Sequence Edits in a 64-Residue Minibinder against a Mor Transcription Activator Family Protein

The target was a Mor transcription activator family protein from Aggregatibacter.
Target sequence: MGKTMAKMRHELFVEMEEHLTSKCKELKLSDDVCEKIACSVSSFIAEFYAGQVIYFPAQTSFKRSALDAQIYKKFNGSNYAELAREYGYSEGGVRKVIARASKVAHRQGNV
Starting binder sequence: SNEPAEIAALEIASIVERFLRKFDREFPEINPEVYKDEDEIREKLVKLAPEIEKIIEEQDKEQN

Structure prediction before any mutation:
Amino acid sequence: MGKTMAKMRHELFVEMEEHLTSKCKELKLSDDVCEKIACSVSSFIAEFYAGQVIYFPAQTSFKRSALDAQIYKKFNGSNYAELAREYGYSEGGVRKVIARASKVAHRQGNV
Amino acid sequence: SNEPAEIAALEIASIVERFLRKFDREFPEINPEVYKDEDEIREKLVKLAPEIEKIIEEQDKEQN
Repeated sequence: MGKTMAKMRHELFVEMEEHLTSKCKELKLSDDVCEKIACSVSSFIAEFYAGQVIYFPAQTSFKRSALDAQIYKKFNGSNYAELAREYGYSEGGVRKVIARASKVAHRQGNV
Repeated sequence: SNEPAEIAALEIASIVERFLRKFDREFPEINPEVYKDEDEIREKLVKLAPEIEKIIEEQDKEQN
């Protein structure tokens, strides 16, 4: 059974995303910096292929990581329900996002 | 401070470069005009690496 062109493109983007994520972790870059880098890379690729139709996977970790970072920045200690409504998450989902971000955010102490 | 950020930016840019070369090889019908005899990849990468370096340097400045 052969792979479709769309599946092959998806696998290639996932592979690049994994390499970028691994490198950012190796360099101990903050989630905010990683998000900015991901946006710059995405913008660069989109510009490089300007005028071509390229479908990025809708569920890439680039997009998820960016949303998680926005949720963490807007968290005030208690606004779980508001963030859940704003971003289309459950309250449990928001709590998991905050827990992950707090674990990575070294000496910022945002628990 | 600046040298570590420059090295990190170059490593990230090389990941993007390897992706672009592999993408072009695997899907030549999507981008037949992108890789003409002129080296447009290098011209655009010259802009990407400094942008990444500046982002990393902003993090370093905040930690100091």
All structures and outcomes below are computational predictions of binding; none was measured in an assay.

1. The first mutant carried K22R, F23Y, I30E and K44F. In the starting binder, Lys22 on helix 1 packed on target Leu12 and formed a salt bridge with target Glu15. Phe23, next to it, packed on target Arg9, Leu12, Phe13, Tyr49 and Ile54. Ile30 in the loop lay on target Arg9, and Lys44 on helix 2 lay on target Phe44 and Phe48. Together the edits were predicted to stabilize the complex, and the mutant became the current lead. Arg22 kept both contacts of the lysine, Tyr23 kept all but Ile54, and Glu30 had no steady partner. Binder Phe44 packed on target Phe44, Ile45 and Phe48, where an aromatic ring plausibly suits the greasy surroundings better than a charged lysine. The pose also shifted, and binder Lys36 gained a hydrogen bond to the backbone of target Phe48, so no single edit can be credited.

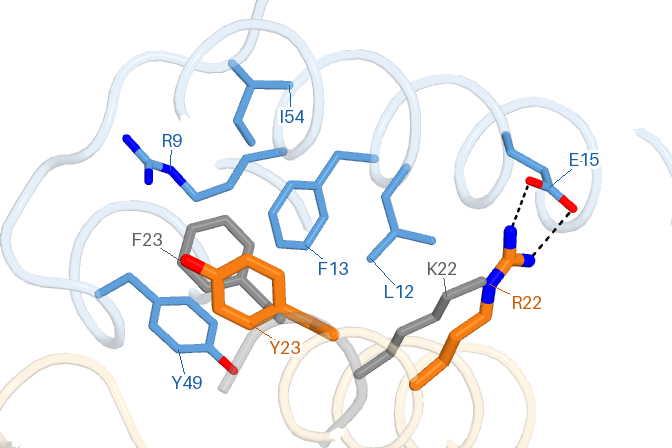
Close-up of F23Y and K22R with target residues Arg9, Leu12, Phe13, Glu15, Tyr49 and Ile54; the old side chains are gray, the new ones orange and the target's residues blue. Only one of the repeated predictions is pictured each time, with dashes for its possible hydrogen bonds; the description keeps to bonds found in a majority of the models.

2. The next mutant combined E11M and I15M, both on helix 1. In the current lead, Glu11 formed a salt bridge with target Lys23, and Ile15 packed on target Leu20 and Lys23. The calculation strongly disfavored the pair, and the lead was unchanged. Met11 packed on target Leu27 instead, while Met15 touched target His19 and Leu20. Neither residue still met Lys23, and the lost charge pairing is a likely part of the cost.

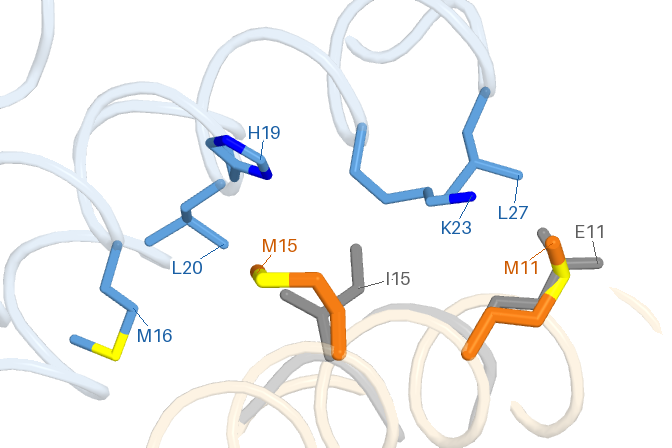
Close-up of I15M and E11M with target residues Met16, His19, Leu20, Lys23 and Leu27.

3. E11K and F19R were then tried together on helix 1. Glu11 held the salt bridge with target Lys23, and Phe19 packed on target Leu12, Glu15, Met16 and His19. This mutant was predicted to destabilize the complex by a large margin and was dropped. Lys11 had no steady contact, as might be expected of a positive charge placed opposite another lysine. Arg19 still packed on Glu15, Met16 and His19 and added a hydrogen bond to His19, but it lost Leu12. Elsewhere, binder Tyr23 gained a hydrogen bond to target Arg9, while binder Phe27 lost its packing there.

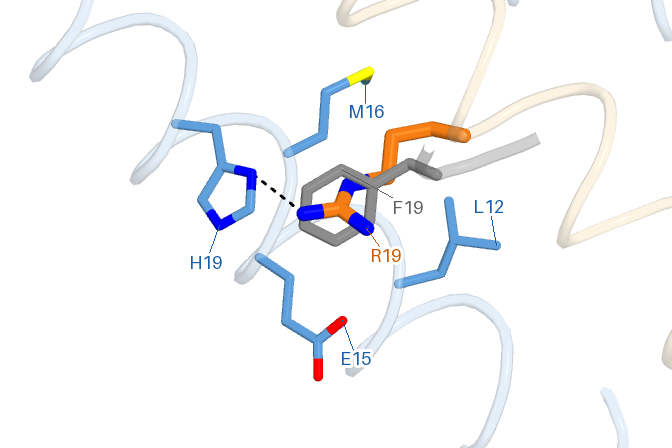
Close-up of F19R with target residues Leu12, Glu15, Met16 and His19.

4. Four edits came next: F19V on helix 1, F27Y in the loop, and E40N and L48Q on helix 2. Phe19 had the contacts just described. Phe27 packed on target Met5, Met8, Arg9 and Leu12, Glu40 on target Phe48, and Leu48 on target Val41 and Phe44. The combination was heavily disfavored, leaving the current lead in place. The model did not settle on a trustworthy placement for this mutant, so its new contacts cannot be read. Two edits shrank or polarized greasy side chains, F19V and L48Q, which may have contributed, but the four effects cannot be separated.

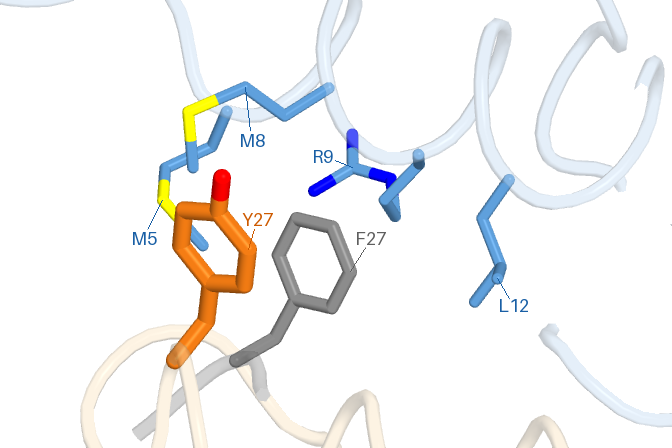
Close-up of F27Y, laid onto the earlier design's pose, with target residues Met5, Met8, Arg9 and Leu12.

5. Another four-edit mutant carried Y23I, F27H, F44G and I56L. Tyr23 packed on target Arg9, Leu12, Phe13 and Tyr49, and Phe27 on target Met5, Met8, Arg9 and Leu12. On helix 2, binder Phe44 covered target Phe44, Ile45 and Phe48, and Ile56 covered target Leu29 and Ile37. The predicted loss was again large, and the edits were not kept. No reliable pose emerged, so there are no new contacts to compare. Three aromatic rings had been removed or replaced by a smaller, more polar one, a probable but unproven source of the loss.

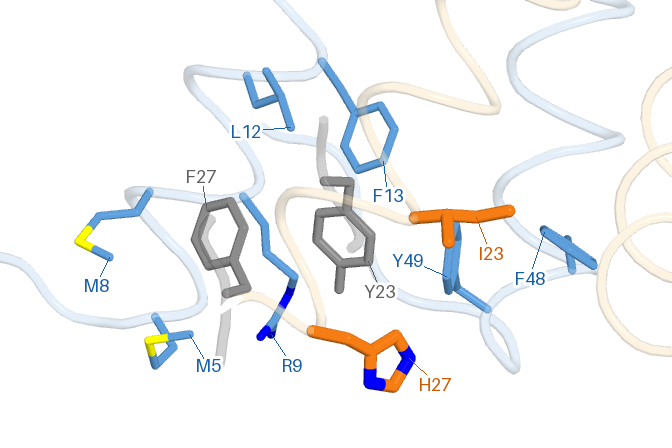
Close-up of Y23I and F27H, laid onto the earlier design's pose, with target residues Met5, Met8, Arg9, Leu12, Phe13, Phe48 and Tyr49.

6. L20V, F27M, K36R and K47H made up the following mutant. Leu20 on helix 1 packed on target Phe48 and Tyr49, and Phe27 sat among target Met5, Met8, Arg9 and Leu12. Lys36 in the loop hydrogen-bonded to the backbone of target Phe48 and packed on Phe48 and Tyr49; Lys47 on helix 2 only grazed target Phe44. The set was disfavored by the calculation, and the lead stood. Met27 retained every contact of the phenylalanine, and Arg36 kept the hydrogen bond. Val20 and Arg36 both lost Tyr49, however, and His47 touched nothing steadily. New contacts from binder Asp24 to Tyr49 and from binder Glu30 to Arg9 did not compensate. The smaller valine may have covered less surface, though its share is unknown.

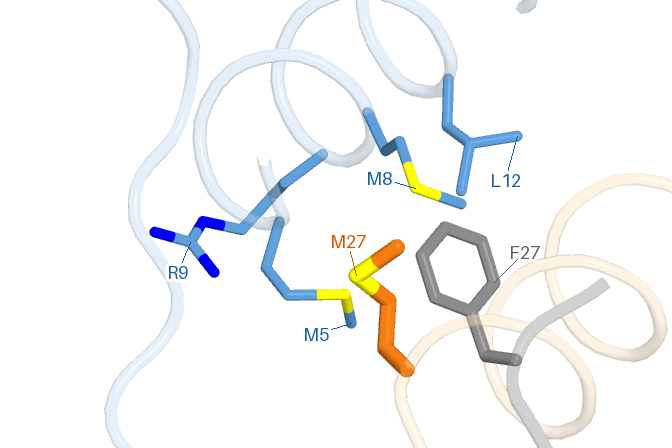
Close-up of F27M with target residues Met5, Met8, Arg9 and Leu12.

7. P4A, near the start of helix 1, was paired with N31L in the loop. Neither original residue had a steady target contact. The mutant was predicted to destabilize the complex, so both edits were set aside. Ala4 and Leu31 also lacked steady contacts, and the interface offers no explanation for the result.

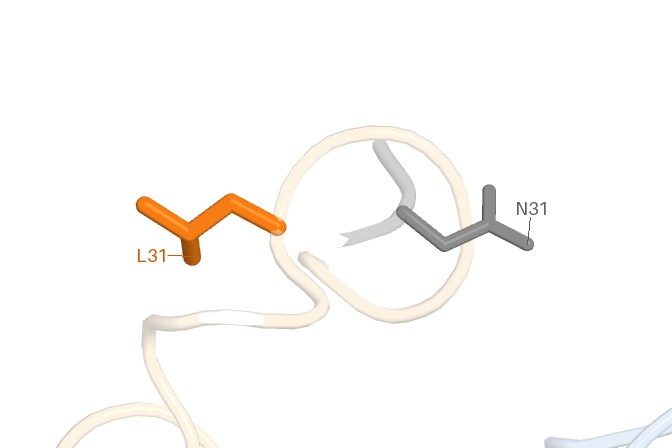
Close-up of N31L, with the old binder laid onto the new pose; no target residue is close enough to be drawn.

8. V34I in the loop was tried with F44W on helix 2. Val34 merely brushed target Tyr49, whereas binder Phe44 packed on target Phe44, Ile45 and Phe48. The calculation disfavored this mutant, and the current lead remained. Ile34 did pack on Tyr49, but Trp44 reached only target Phe44. Binder Lys36 also lost its hydrogen bond to the backbone of Phe48. Tryptophan may be too bulky to replace phenylalanine here, although the two edits were not separated.

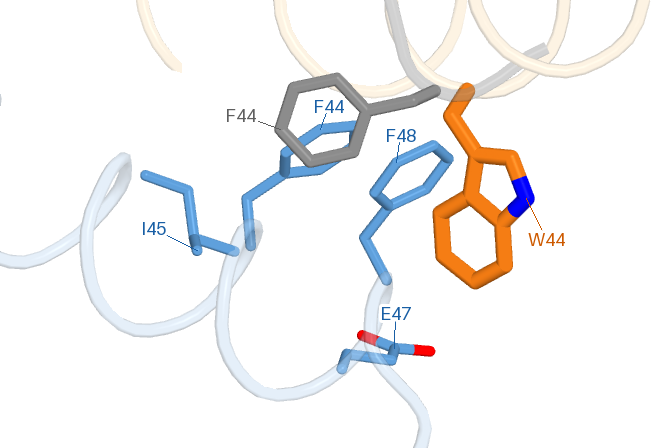
Close-up of F44W with target residues Phe44, Ile45, Glu47 and Phe48.

9. The next pair was F19N on helix 1 and F44M on helix 2. Phe19 packed on target Leu12, Glu15, Met16 and His19, and binder Phe44 on target Phe44, Ile45 and Phe48. The predicted penalty was large, and neither edit was carried forward. Asn19 kept only Met16, while Met44 lost Ile45 alone. New hydrogen bonds from binder Tyr23 to Arg9 and from binder Asp24 to Tyr49 did not offset the damage. A small polar side chain is probably a poor substitute for the ring at position 19.

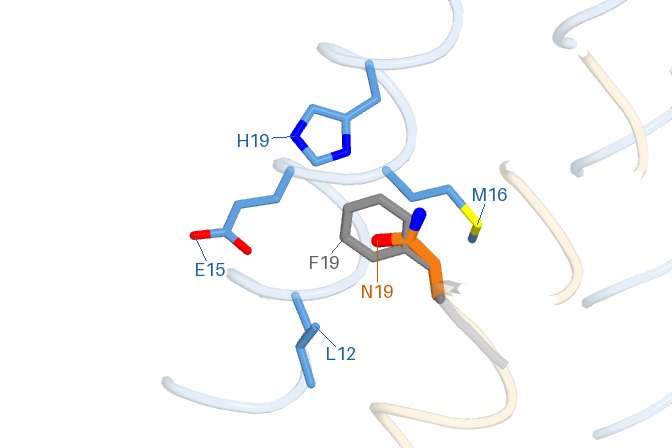
Close-up of F19N with target residues Leu12, Glu15, Met16 and His19.

10. D24E on helix 1 was combined with P32R in the loop. Asp24 scarcely met target Tyr49, and Pro32 had no steady contact. This mutant was favored by the calculation and replaced the current lead. Glu24 both packed on Tyr49 and hydrogen-bonded to it, perhaps because its side chain is longer. Arg32 still touched nothing steadily, but its contribution was not tested separately. Binder Val34 gained packing on Tyr49 and binder Ile41 on Phe48, while binder Leu20 let go of Tyr49.

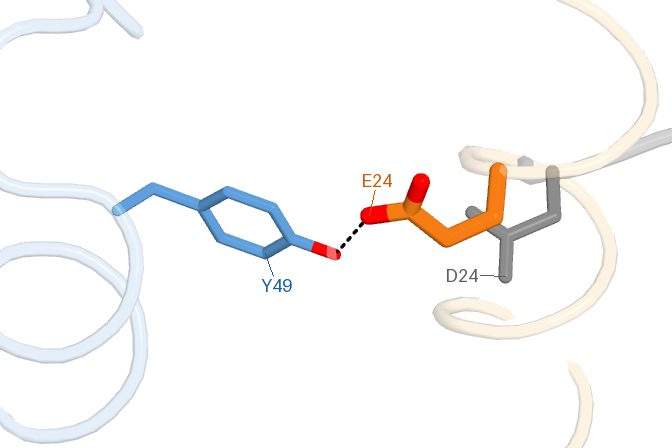
Close-up of D24E with target residue Tyr49.

11. On this new lead, E11K, Y23D, E29D and I56L were introduced. Glu11 formed the salt bridge with target Lys23; Tyr23 packed on target Arg9, Leu12, Phe13 and Tyr49; Glu29 in the loop had no steady contact; and Ile56 packed on target Leu29 and Ile37. The mutant was predicted to destabilize the complex, and the lead was retained. Lys11 now lay against Lys23 with like charges close together, a plausible source of strain. Asp23 formed a salt bridge with Arg9 and a hydrogen bond to Tyr49 but no longer packed on that tyrosine. Leu56 lost Ile37, Asp29 remained without a partner, and binder Glu24 lost its contacts with Tyr49.

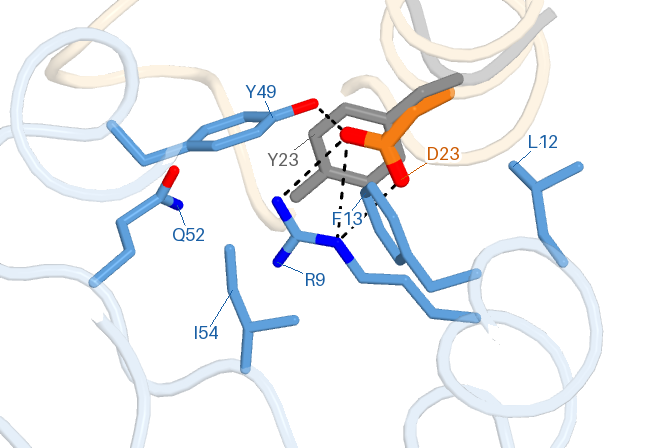
Close-up of Y23D with target residues Arg9, Leu12, Phe13, Tyr49, Gln52 and Ile54.

12. N31Q and E58I affected two residues at the margins: Asn31 in the loop just reached target Gln52, and Glu58 on helix 2 just reached target Lys36. The calculation was essentially indifferent, and the lead was not replaced. Gln31 packed on target Met5, while Ile58 had no steady contact. Such small changes at the edge would be expected to matter little.

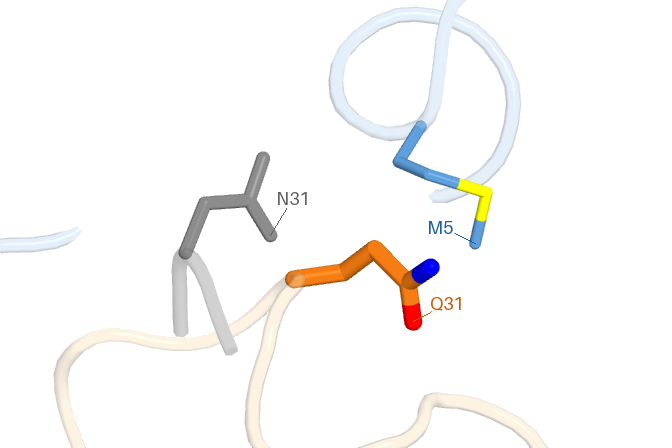
Close-up of N31Q, with the old binder laid onto the new pose, and target residue Met5.

13. L20Q on helix 1 was joined to V34I in the loop. Leu20 packed on target Ile45 and Phe48, and Val34 on target Tyr49. The pair was strongly disfavored and discarded. The model gave no dependable pose from which to read contacts. Placing a polar amide against Ile45 and Phe48 is a likely problem, but the edits were not tested apart.

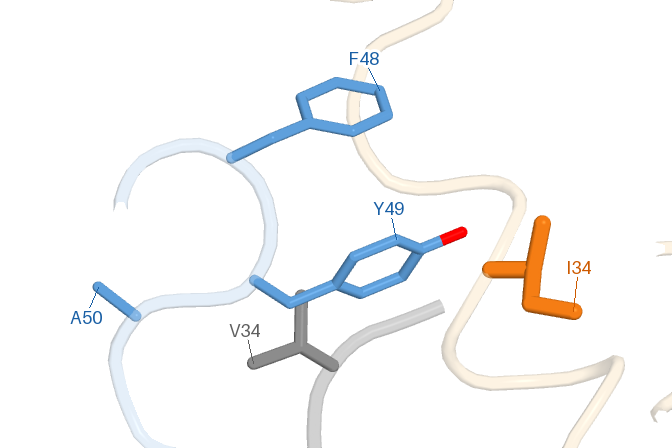
Close-up of V34I, laid onto the earlier design's pose, with target residues Phe48, Tyr49 and Ala50.

14. The following mutant held I15M, F27V, R32K and I41L. Ile15 packed on target His19, Leu20 and Lys23, Phe27 on target Met5, Met8 and Arg9, and Ile41 on helix 2 on target Phe48; Arg32 had no steady contact. Overall, the edits were predicted to destabilize the complex, and the current lead was kept. Met15 lost Lys23, and Val27 only skimmed Met5 and Met8, consistent with its smaller size. Leu41 still packed on Phe48, and Lys32 remained free of the target.

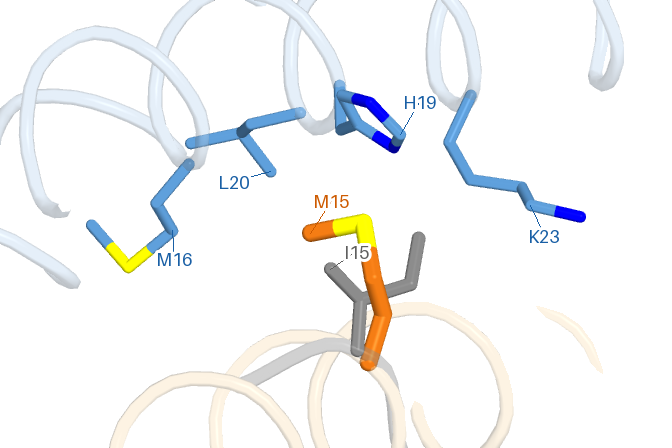
Close-up of I15M with target residues Met16, His19, Leu20 and Lys23.

15. E33Q and K36W both fell in the loop. Glu33 had no steady contact, but Lys36 hydrogen-bonded to the backbone of target Phe48 and packed on Phe48 and Tyr49. The calculation disfavored this mutant by a wide margin, and the lead survived. Trp36 packed on Phe48 but lost the hydrogen bond and Tyr49, and Gln33 touched nothing steadily. Binder Leu20 and Glu40 also came away from Phe48. Loss of the lysine's polar contact is a reasonable partial explanation.

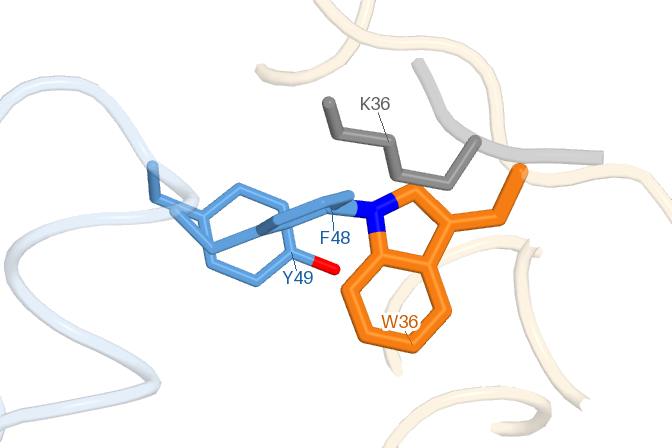
Close-up of K36W, with the old binder laid onto the new pose, and target residues Phe48 and Tyr49.

16. Y23F was tried with R32G. Tyr23 packed on target Arg9, Leu12, Phe13 and Tyr49, while Arg32 had no steady contact. The predicted change was negligible, so the lead stayed as it was. Phe23 kept all four contacts and added Ile54; Gly32 made none. The result suggests that the aromatic ring at position 23 matters more than its hydroxyl group.

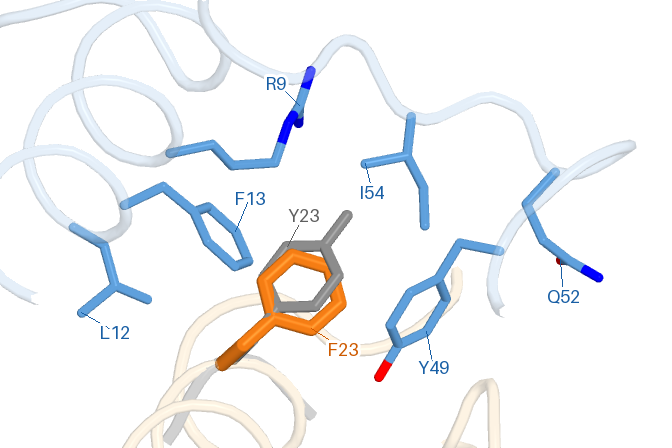
Close-up of Y23F with target residues Arg9, Leu12, Phe13, Tyr49, Gln52 and Ile54.

17. A8I and F19A altered two helix 1 residues. Ala8 packed on target Leu27, and Phe19 on target Leu12, Glu15, Met16 and His19. A large destabilization was predicted, and the mutant was rejected. Ile8 kept Leu27 and added Leu29, but Ala19 barely reached Leu12 and Met16. The pose shifted, and binder Arg22 lost its packing on Leu12. The small alanine probably left much of the surface beneath position 19 uncovered.

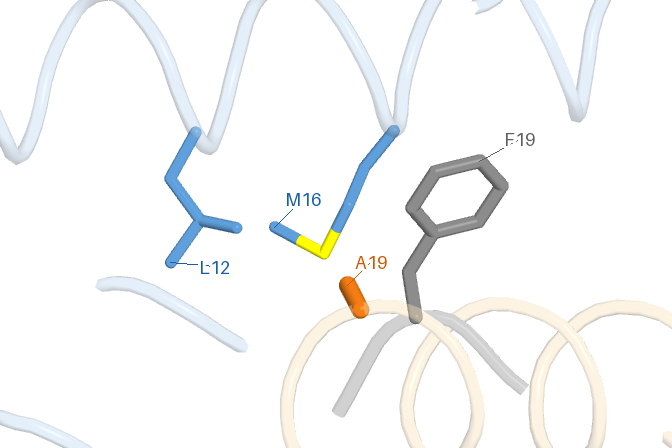
Close-up of F19A, with the old binder laid onto the new pose, and target residues Leu12 and Met16.

18. N31L returned, now with V34N beside it in the loop. Asn31 had only a marginal contact with target Gln52, and Val34 packed on target Tyr49. The pair was favored by the calculation and became the current lead. Leu31 packed on Tyr49 and Gln52, and the Asn34 side chain hydrogen-bonded to the backbone of Tyr49 and Ala50. An amide can form such bonds where valine cannot, which may have helped, though neither edit was tested alone in this setting.

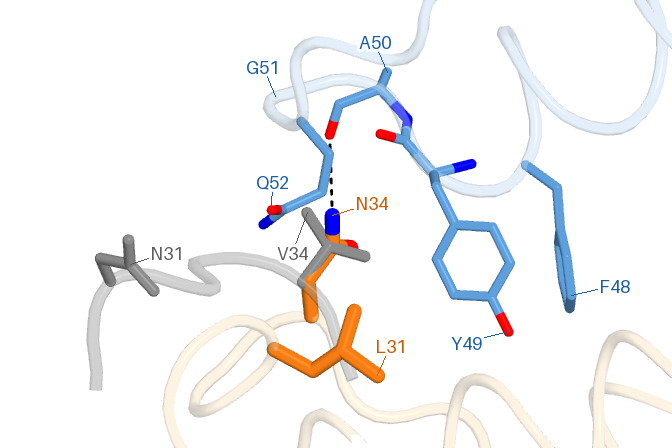
Close-up of V34N and N31L with target residues Phe48, Tyr49, Ala50, Gly51 and Gln52.

19. F44A and Q59E were placed on helix 2. Binder Phe44 packed on target Phe44, Ile45 and Phe48; Gln59 hydrogen-bonded to target Ser30, including its backbone, and packed on target Val33. The mutant was predicted to destabilize the complex, and the lead was not changed. Glu59 preserved all of the glutamine's contacts, whereas Ala44 lost Ile45. The smaller side chain at position 44 is therefore the likelier cause, though not an isolated one.

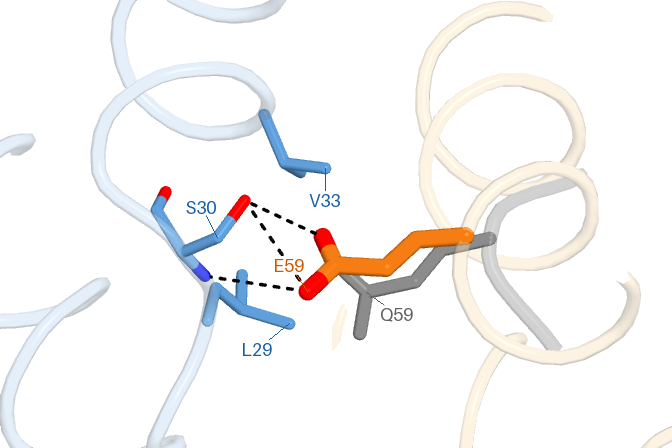
Close-up of Q59E with target residues Leu29, Ser30 and Val33.

The best design overall was the mutant from paragraph 18, which carried K22R, F23Y, D24E, I30E, N31L, P32R, V34N and K44F relative to the start. Its predicted advantage over the starting binder was large.
Final binder sequence: SNEPAEIAALEIASIVERFLRRYEREFPEELRENYKDEDEIREFLVKLAPEIEKIIEEQDKEQN

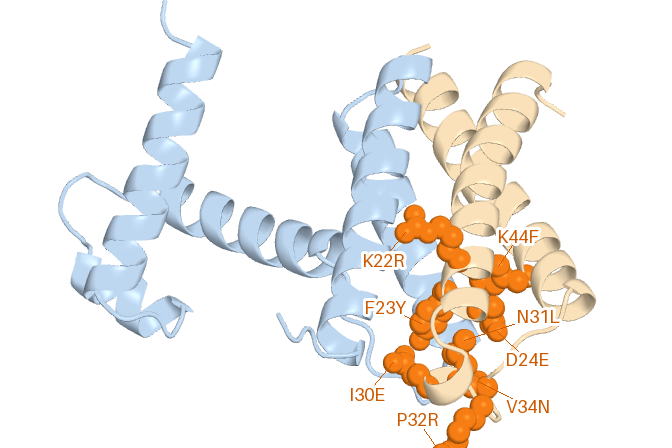
The whole final complex, with the target in pale blue, the binder in pale orange and the side chains that differ from the start as orange spheres.

Taken together, the predictions favor a binder that covers the target's greasy surface with well-sized nonpolar side chains and places polar groups only where they find partners. Position 19 called for phenylalanine against Leu12, Glu15, Met16 and His19: arginine, valine, asparagine and alanine all appeared in strongly disfavored mutants, though always with other edits. Position 23 favored an aromatic ring, with tyrosine and phenylalanine nearly equivalent. At position 44, phenylalanine was the best residue seen against target Phe44, Ile45 and Phe48; glycine, alanine, methionine and tryptophan all came with losses. Phenylalanine at 27, leucine at 20 and isoleucine at 15 also looked worth keeping, with less certainty, because their replacements were never tested alone.

Charge appeared to matter at the edges. Glutamate at position 11 suited target Lys23, and lysine there is best avoided. A basic residue at 22 paired with target Glu15, glutamate at 24 reached Tyr49, and lysine at 36 held the backbone of Phe48. In the loop, leucine at 31 with asparagine at 34 was favored as a pair, yet leucine at 31 had accompanied a loss in an earlier background, so its value may depend on its neighbors. The main things to avoid were shrinking the large side chains at 19 and 44, putting polar groups against the greasy patch, and giving up the polar contacts at 11 and 36.